# Side-chain swaps in a minibinder against a UreE-family protein

The target was a protein from Verrucomicrobiota containing a urease accessory protein UreE C-terminal domain; the sequence used may cover only one domain.

Target sequence: MRSRRGSPLGPEIFSFLILMKLIKSLPEEYDNACGISVPLKVERRVLAKRRWRGKADDGSDFGFDLDAPFSHGDCFFQEDGKSYVIEQKPEEVFRVSYPGGQQEAAERAWQVGNLHFPAQFSESYLLVENDLAVRQMMERNEIPYEEALEVFRPVVAASGHHHHDDHSHDHEHTHDHDHEHSHSHDHEHAH

Starting 65-residue minibinder: NRELLERLQRAHNDLVNSYFDVADRRDRGDDGDDEANAAAERRYERALRDMLDALQRLIDAPPAQ

Co-folded model of the target and the binder:
């Protein structure tokens, strides 16, 4: 039953190779004029990578081979009156308000910082990962919170390319051993 | 104050990232570079001090409104 000369795997394997558009950087010149905005939806942890692939809402396939990760809202490609825009997927978070002002905000920031969970701070509330340890801390301390689905951006958007290889976004030396899809700065710090 | 919040956000990010860098290096055991491991520990200690400083600045600032 194993005929070596009767297998047409070569041509059909080649037929599965779909040409996708390769993106290496944001466009240097692009039209800000009106056009259809086509999102490419992506999880935060995948968006943080330099190399990944995704499918835009119109079915277009893109490969990314970047010097630095893109951000939510970046327009990375334009063609045929369409603008393709990164749309970071919302994720489950806790929203914690601080109606007591700056002193309450400092207390909440310390409580979350002491657990080492990513958090995003705003003037009147913070967002933090929806993790059981965070929920337990808040319930133990009787901290009011809400569950929400939000675009979670715990990283400050720094515009400098002159970071002297410090802590801004390049901690991957420690992730080679895990070879996991996530960069360890998310849900896994509780381990 | 937006500047205070941005300082807090950066300090928090540094604290979280440096914590996991140290944790990952400890999981590798003795195979790691001792000087690189020690440098990672110092970054965490600095991040902790920066976080505490950011919190104190927030507490010390005049109330918004």
């Amino acid at each position: 039953m194993r005929s070596r000369r009767g297998s047409p795997l070569g041509p059909e394997i080649f037929s599965f190779l779909i040409l996708m558009k390769l993106i290496k950087s944001l466009p240097e010149e692009y039209d800000n004029a009106c056009g259809i905005s086509v999102p490419l939806k992506v999880e935060r942890r995948v968006l943080a990578k330099r190399r990944w692939r995704g499918k835009a809402d119109d079915g277009s396939d893109f490969g990314f081979d970047l010097d630095a990760p893109f951000s939510h809202g970046d327009c990375f490609f334009q063609e045929d009156g369409k603008s393709y825009v990164i749309e970071q997927k919302p994720e489950e978070v806790f929203r914690v308000s601080y109606p007591g002002g700056q002193q309450e905000a400092a207390e909440r920031a310390w409580q979350v910082g002491n657990l080492h969970f990513p958090a995003q701070f705003s003037e009147s509330y913070l967002l933090v990962e929806n993790d059981l340890a965070v929920r337990q801390m808040m319930e133990r301390n009787e901290i009011p919170y809400e569950e929400a689905l939000e675009v979670f951006r715990p990283v400050v958007a720094a515009s400098g390319h002159h970071h002297h290889d410090d802590h801004s976004h390049d901690h991957e030396h420690t992730h080679d051993h895990d070879h996991e899809h996530s960069h360890s700065h998310d849900h896994e710090h509780a381990h | 104050n937006r500047e205070l919040l941005e300082r807090l956000q950066r300090a928090h990010n540094d604290l979280v990232n440096s914590y996991f860098d140290v944790a990952d290096r400890r999981d590798r055991g003795d195979d790691g570079d001792d000087e690189a491991n020690a440098a990672a520990e110092r970054r965490y200690e600095r991040a902790l001090r920066d976080m505490l400083d950011a919190l104190q600045r927030l507490i010390d600032a005049p109330p918004a409104q």

The target site combined a helix running through Gln102, Ala109 and Gly113, a short strand from Ala119 to Phe121, and loops carrying His116 and Pro154. The binder faced it with two helices.

All structures and effects were computed rather than measured, with outcomes drawn from comparisons of predicted interfaces. Each candidate made one binder swap in the parent sequence, meaning the best design up to that point.

## 1. Phe20→Gln

Predicted binding was stronger with Phe20→Gln, which entered the parent sequence. The phenylalanine, in the binder's first helix, had only grazed target His116, and glutamine found no lasting partner. A polar side chain may have suited this peripheral position better. The binder shifted and its Asn13 lost a hydrogen bond to the backbone of target Pro154, so contacts alone did not explain the gain.

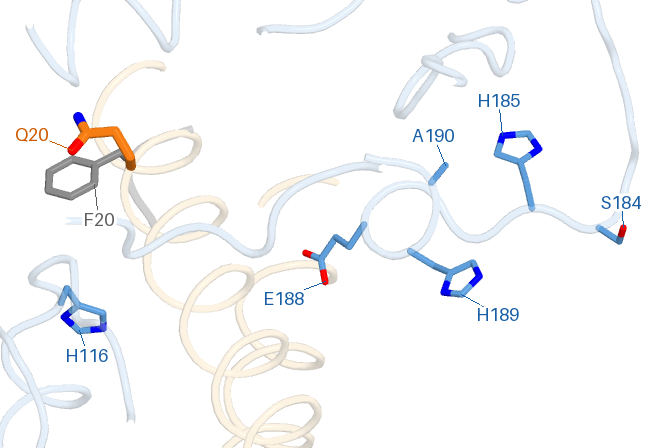
Phe20→Gln, with the old side chain gray, the new one orange, and target residues including His116, Ser184 and His185 blue. Dashes in these pictures mark polar contacts in a single prediction; the text goes by what most predictions agree on, which may be fewer bonds.

## 2. Leu8→Met

The Leu8→Met swap was computed to be unfavorable and was dropped. Both side chains reached from the first helix to target Ala109 and Phe121, and the shifted binder even regained its Asn13 hydrogen bond. Branched leucine probably fitted this hydrophobic patch better than the longer, more flexible methionine.

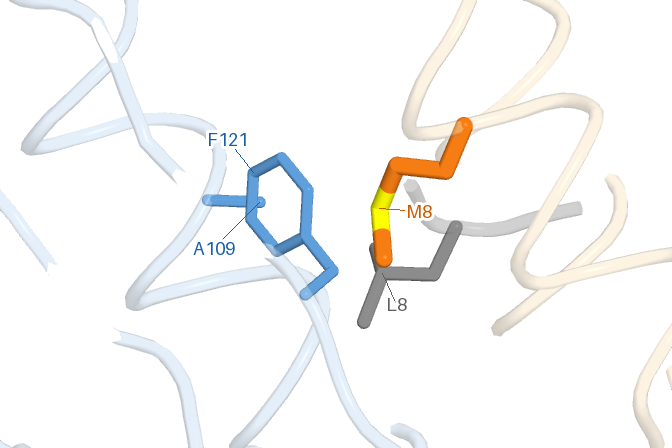
Leu8→Met beside target Ala109 and Phe121.

## 3. Gln9→His

With Gln9→His, predicted binding was much weaker, so glutamine stayed. From the first helix, it had hydrogen-bonded to the backbone of target Ala119, Phe121 and Pro154 while resting against Val156. The histidine candidate could not be placed reliably. Glutamine's amide both donates and accepts hydrogen bonds, and a ring presumably could not reproduce its reach and geometry.

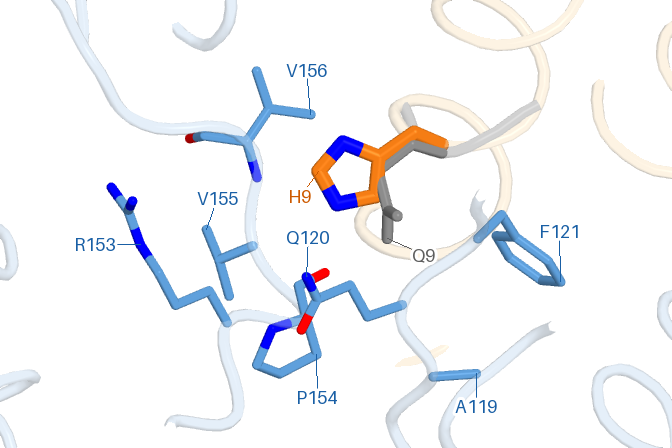
Gln9→His laid onto the parent's pose, with target residues including Ala119, Phe121, Pro154 and Val156.

## 4. Leu58→Val

Leu58→Val, in the second helix, was predicted to be harmful and was not kept. Leucine had lain against target Gln102, Ala105 and Ala106. In the shifted pose, valine retained only the Gln102 contacts, including a backbone hydrogen bond. Being one carbon shorter, it apparently could not cover the two alanines.

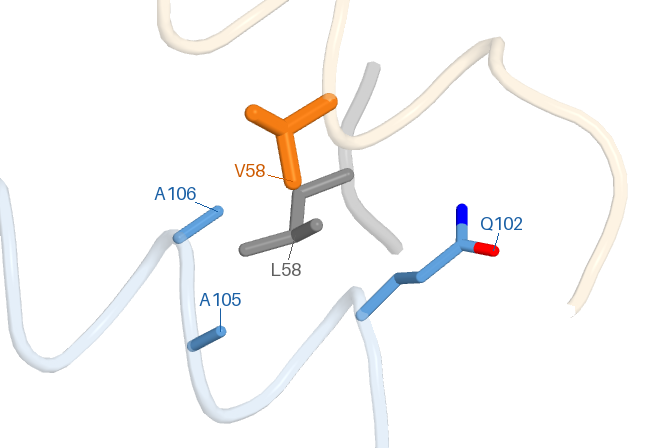
Leu58→Val with target Gln102, Ala105 and Ala106.

## 5. Met51→Phe

Met51→Phe was computed to be favorable and joined Gln20 in the parent sequence. Methionine had reached from the second helix to target Ala109, whereas phenylalanine settled against Trp110 and Gly113. Glycine leaves room on a helix surface, and a flat ring may have filled that space well. The accompanying shift separated binder His12 from target Val112, and binder Leu48 from target Trp110.

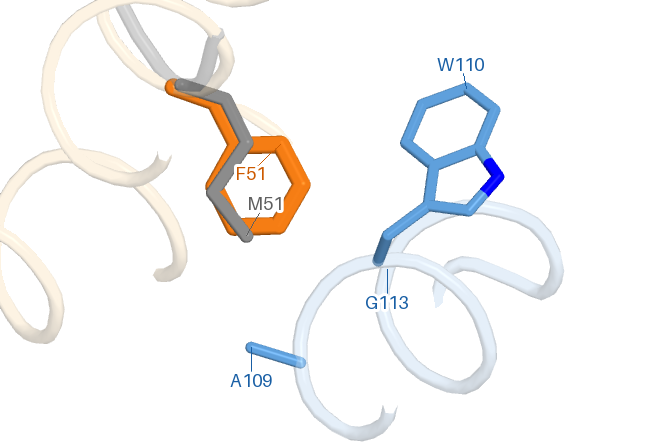
Met51→Phe with target Ala109, Trp110 and Gly113, the old binder laid onto the new pose.

## 6. Leu15→Phe

The Leu15→Phe swap was predicted to be harmless but no real help, leaving the parent sequence unchanged. Although the pose moved, either side chain on the first helix met target Gly113 and His116. This position seemed to accommodate a ring without profiting from it.

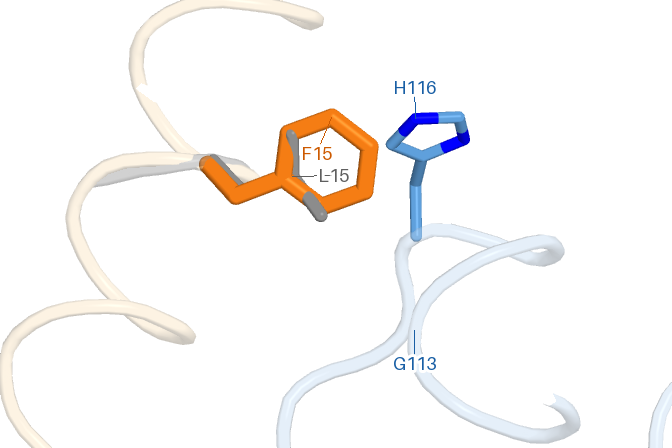
Leu15→Phe with target Gly113 and His116, the old binder laid onto the new pose.

## 7. Pro63→Ala

Predicted binding weakened with Pro63→Ala, and proline was retained. In the binder's terminal loop, both residues merely brushed target Gln102. The pose shifted and binder Asn13 recovered its hydrogen bond, so the contacts offered no explanation. Proline's rigidity may have steadied the tail.

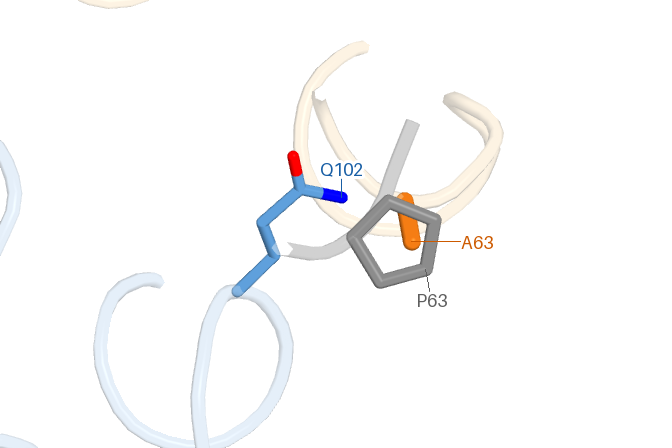
Pro63→Ala near target Gln102.

## 8. Gln9→Ala

Gln9→Ala was computed to be strongly unfavorable and was discarded. No dependable bound arrangement emerged. Alanine's methyl group cannot make glutamine's hydrogen bonds to the backbone of target Ala119, Phe121 and Pro154. Together with histidine, this suggested that the position needed particular polar geometry, beyond simply avoiding bulk.

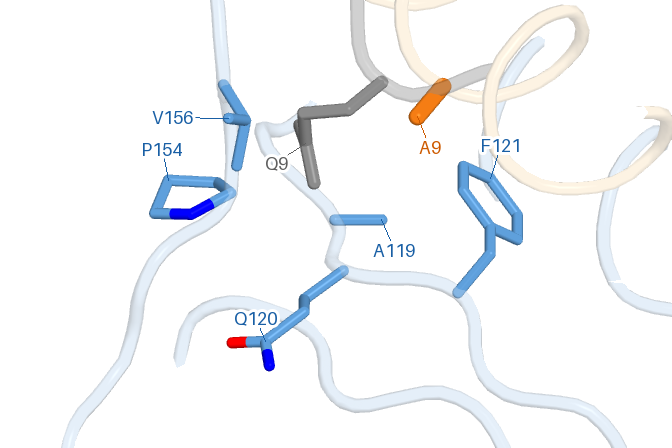
Gln9→Ala with target Ala119, Gln120, Phe121, Pro154 and Val156.

## 9. Asp50→Pro

The Asp50→Pro candidate had weaker predicted binding and was set aside. Neither residue consistently touched the target. The shifted pose restored binder His12's contact with target Val112 and binder Asn13's hydrogen bond, so the cost probably lay within the binder. Proline lacks a backbone amide hydrogen and could have distorted the second helix.

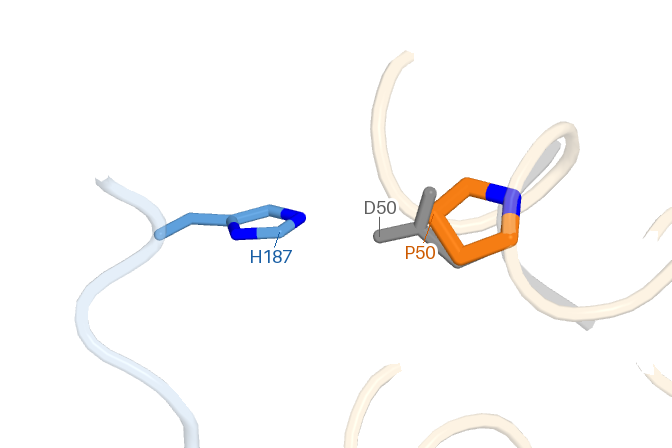
Asp50→Pro with target His187, the old binder laid onto the new pose.

## 10. Val16→Phe

Val16→Phe was predicted to be very harmful, so valine remained. On the first helix, valine had touched only target His116. Phenylalanine also reached Phe117 and Pro118, and binder His12 gained a hydrogen bond to the backbone of target Ala119. Despite these additions, the ring may have pushed the helix into a poorer overall fit.

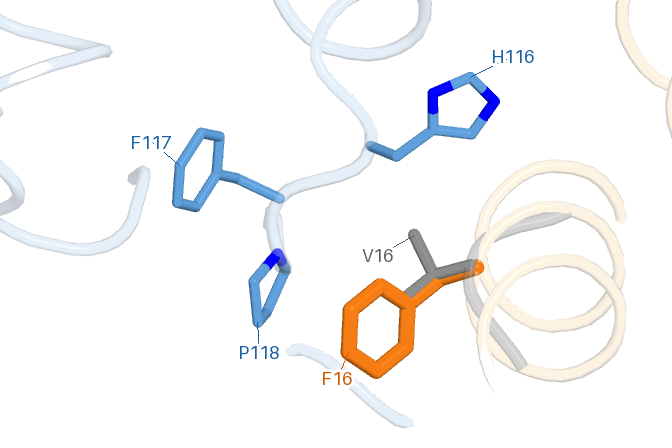
Val16→Phe with target His116, Phe117 and Pro118, the old binder laid onto the new pose.

## 11. Val16→Trp

Predicted binding was far weaker with Val16→Trp, which was not carried forward. Tryptophan extended valine's contact with target His116 to Phe117 and Pro118, and hydrogen-bonded to the His116 backbone. Both aromatic swaps moved the binder, suggesting that this target loop left little room for a large side chain.

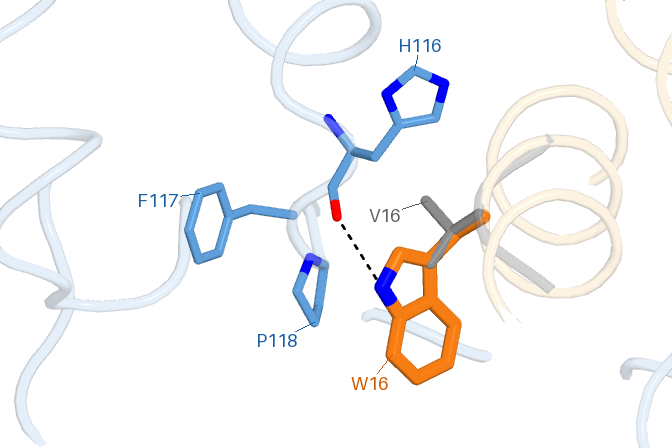
Val16→Trp with target His116, Phe117 and Pro118, the old binder laid onto the new pose.

## 12. Leu8→Phe

Leu8→Phe was computed to be highly unfavorable and was rejected. The ring kept leucine's partners, target Ala109 and Phe121, but the interface rearranged. Binder His12 moved its hydrogen bond from the backbone of target Phe117 to that of Gly113, and binder Arg10 reached target Val156. Meanwhile, binder Leu15 and Leu58 lost their packing against target Gly113 and Gln102, respectively. Extra bulk at one position appeared to unsettle both helices.

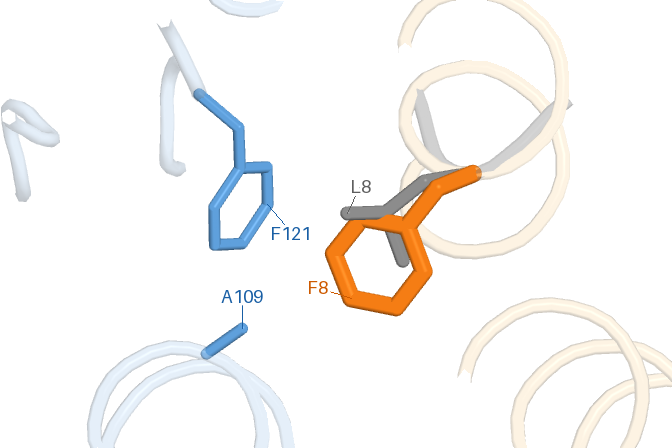
Leu8→Phe with target Ala109 and Phe121, the old binder laid onto the new pose.

## 13. Leu48→Arg

The Leu48→Arg swap was predicted to be helpful and became part of the parent sequence. This second-helix leucine had lost its target contact when Phe51 arrived, and arginine made no persistent contact either. A charged side chain may have suited a position now likely to face solvent.

The benefit could also have come from the altered pose. Binder Arg10 met target His162, binder His12 returned to target Val112, and binder Asn13 again bonded to the backbone of target Pro154. Binder Pro62, however, lost a backbone hydrogen bond to target Gln102.

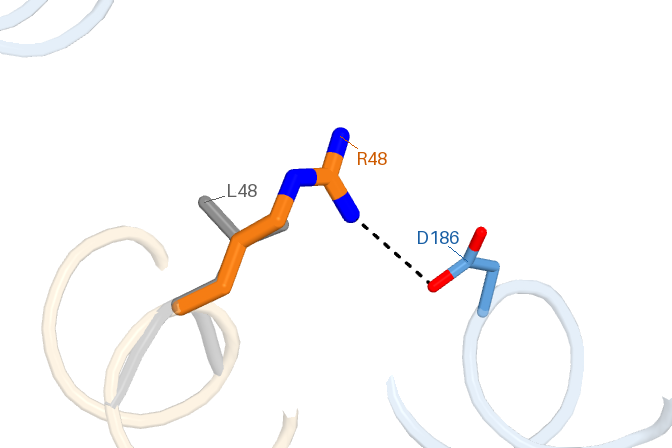
Leu48→Arg with target Asp186, the old binder laid onto the new pose.

## 14. Gln9→Leu

Gln9→Leu made predicted binding much weaker, and the parent sequence stood. The candidate had no trustworthy placement on the target. Leucine approaches glutamine in size but has no amide to bond with the backbone of target Ala119, Phe121 and Pro154. Loss of that network was the simplest reading of the histidine, alanine and leucine results.

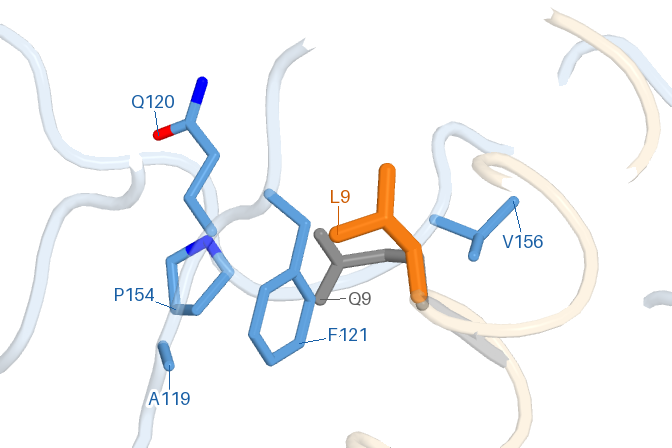
Gln9→Leu laid onto the parent's pose, with target Ala119, Gln120, Phe121, Pro154 and Val156.

## 15. Leu8→Tyr

Leu8→Tyr was predicted to be severely harmful and was left out. Leucine had nestled against target Ala109 and Phe121, but the tyrosine complex was too uncertain to interpret. Tyrosine probably shared phenylalanine's crowding problem while adding a hydroxyl to a nonpolar patch.

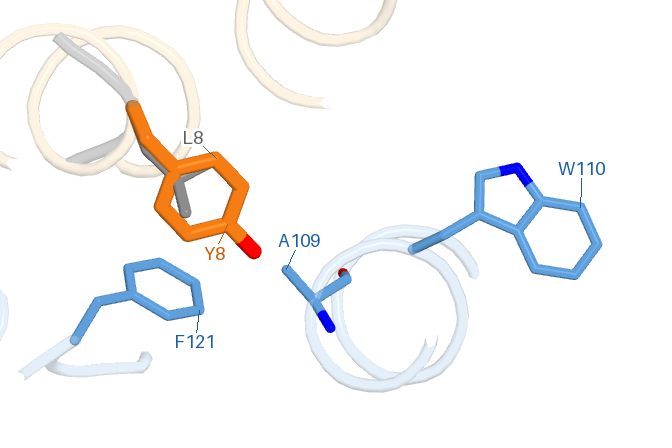
Leu8→Tyr laid onto the parent's pose, with target Ala109, Trp110 and Phe121.

## The resulting design and what the target favored

Candidate 13, carrying Phe20→Gln/Leu48→Arg/Met51→Phe, ranked best overall. Its predicted binding was much stronger than that of the starting design, and its interface was modelled with confidence.

Final sequence: NRELLERLQRAHNDLVNSYQDVADRRDRGDDGDDEANAAAERRYERARRDFLDALQRLIDAPPAQ

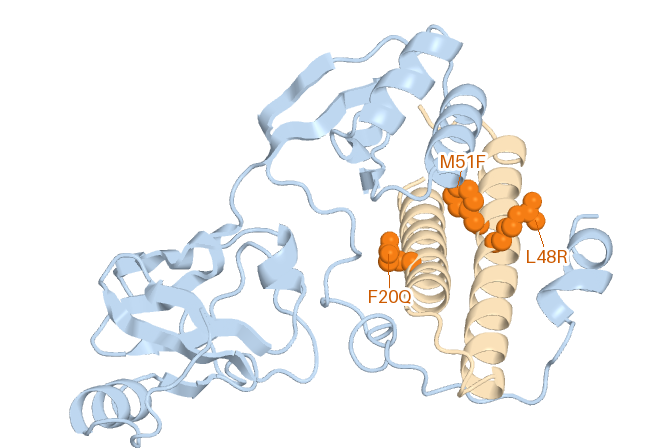
The final complex, with the target pale blue, the binder pale orange, and side chains differing from the start as orange spheres.

On the binder's first helix, the predictions favored glutamine at position 9, bridging the backbone of the target's strand and Pro154 loop. They preferred modestly sized, branched hydrophobic residues nearby: Leu8 against target Ala109 and Phe121, and Val16 against target His116. Position 15 accepted leucine or phenylalanine.

On the second helix, they favored an aromatic Phe51 over target Trp110 and Gly113, and the reach of Leu58 across target Ala105 and Ala106. Binder His12, Tyr44 and Leu55 also lined the modelled interface, though none was varied. Outside the main contacts, polar Gln20 and Arg48 were preferred, as was Pro63 in the tail.

The predictions argued most strongly against replacing Gln9 or putting aromatic rings at positions 8 and 16, even when those rings added contacts. They also disfavored methionine at position 8, shortening Leu58 to valine, and proline within the helix at position 50.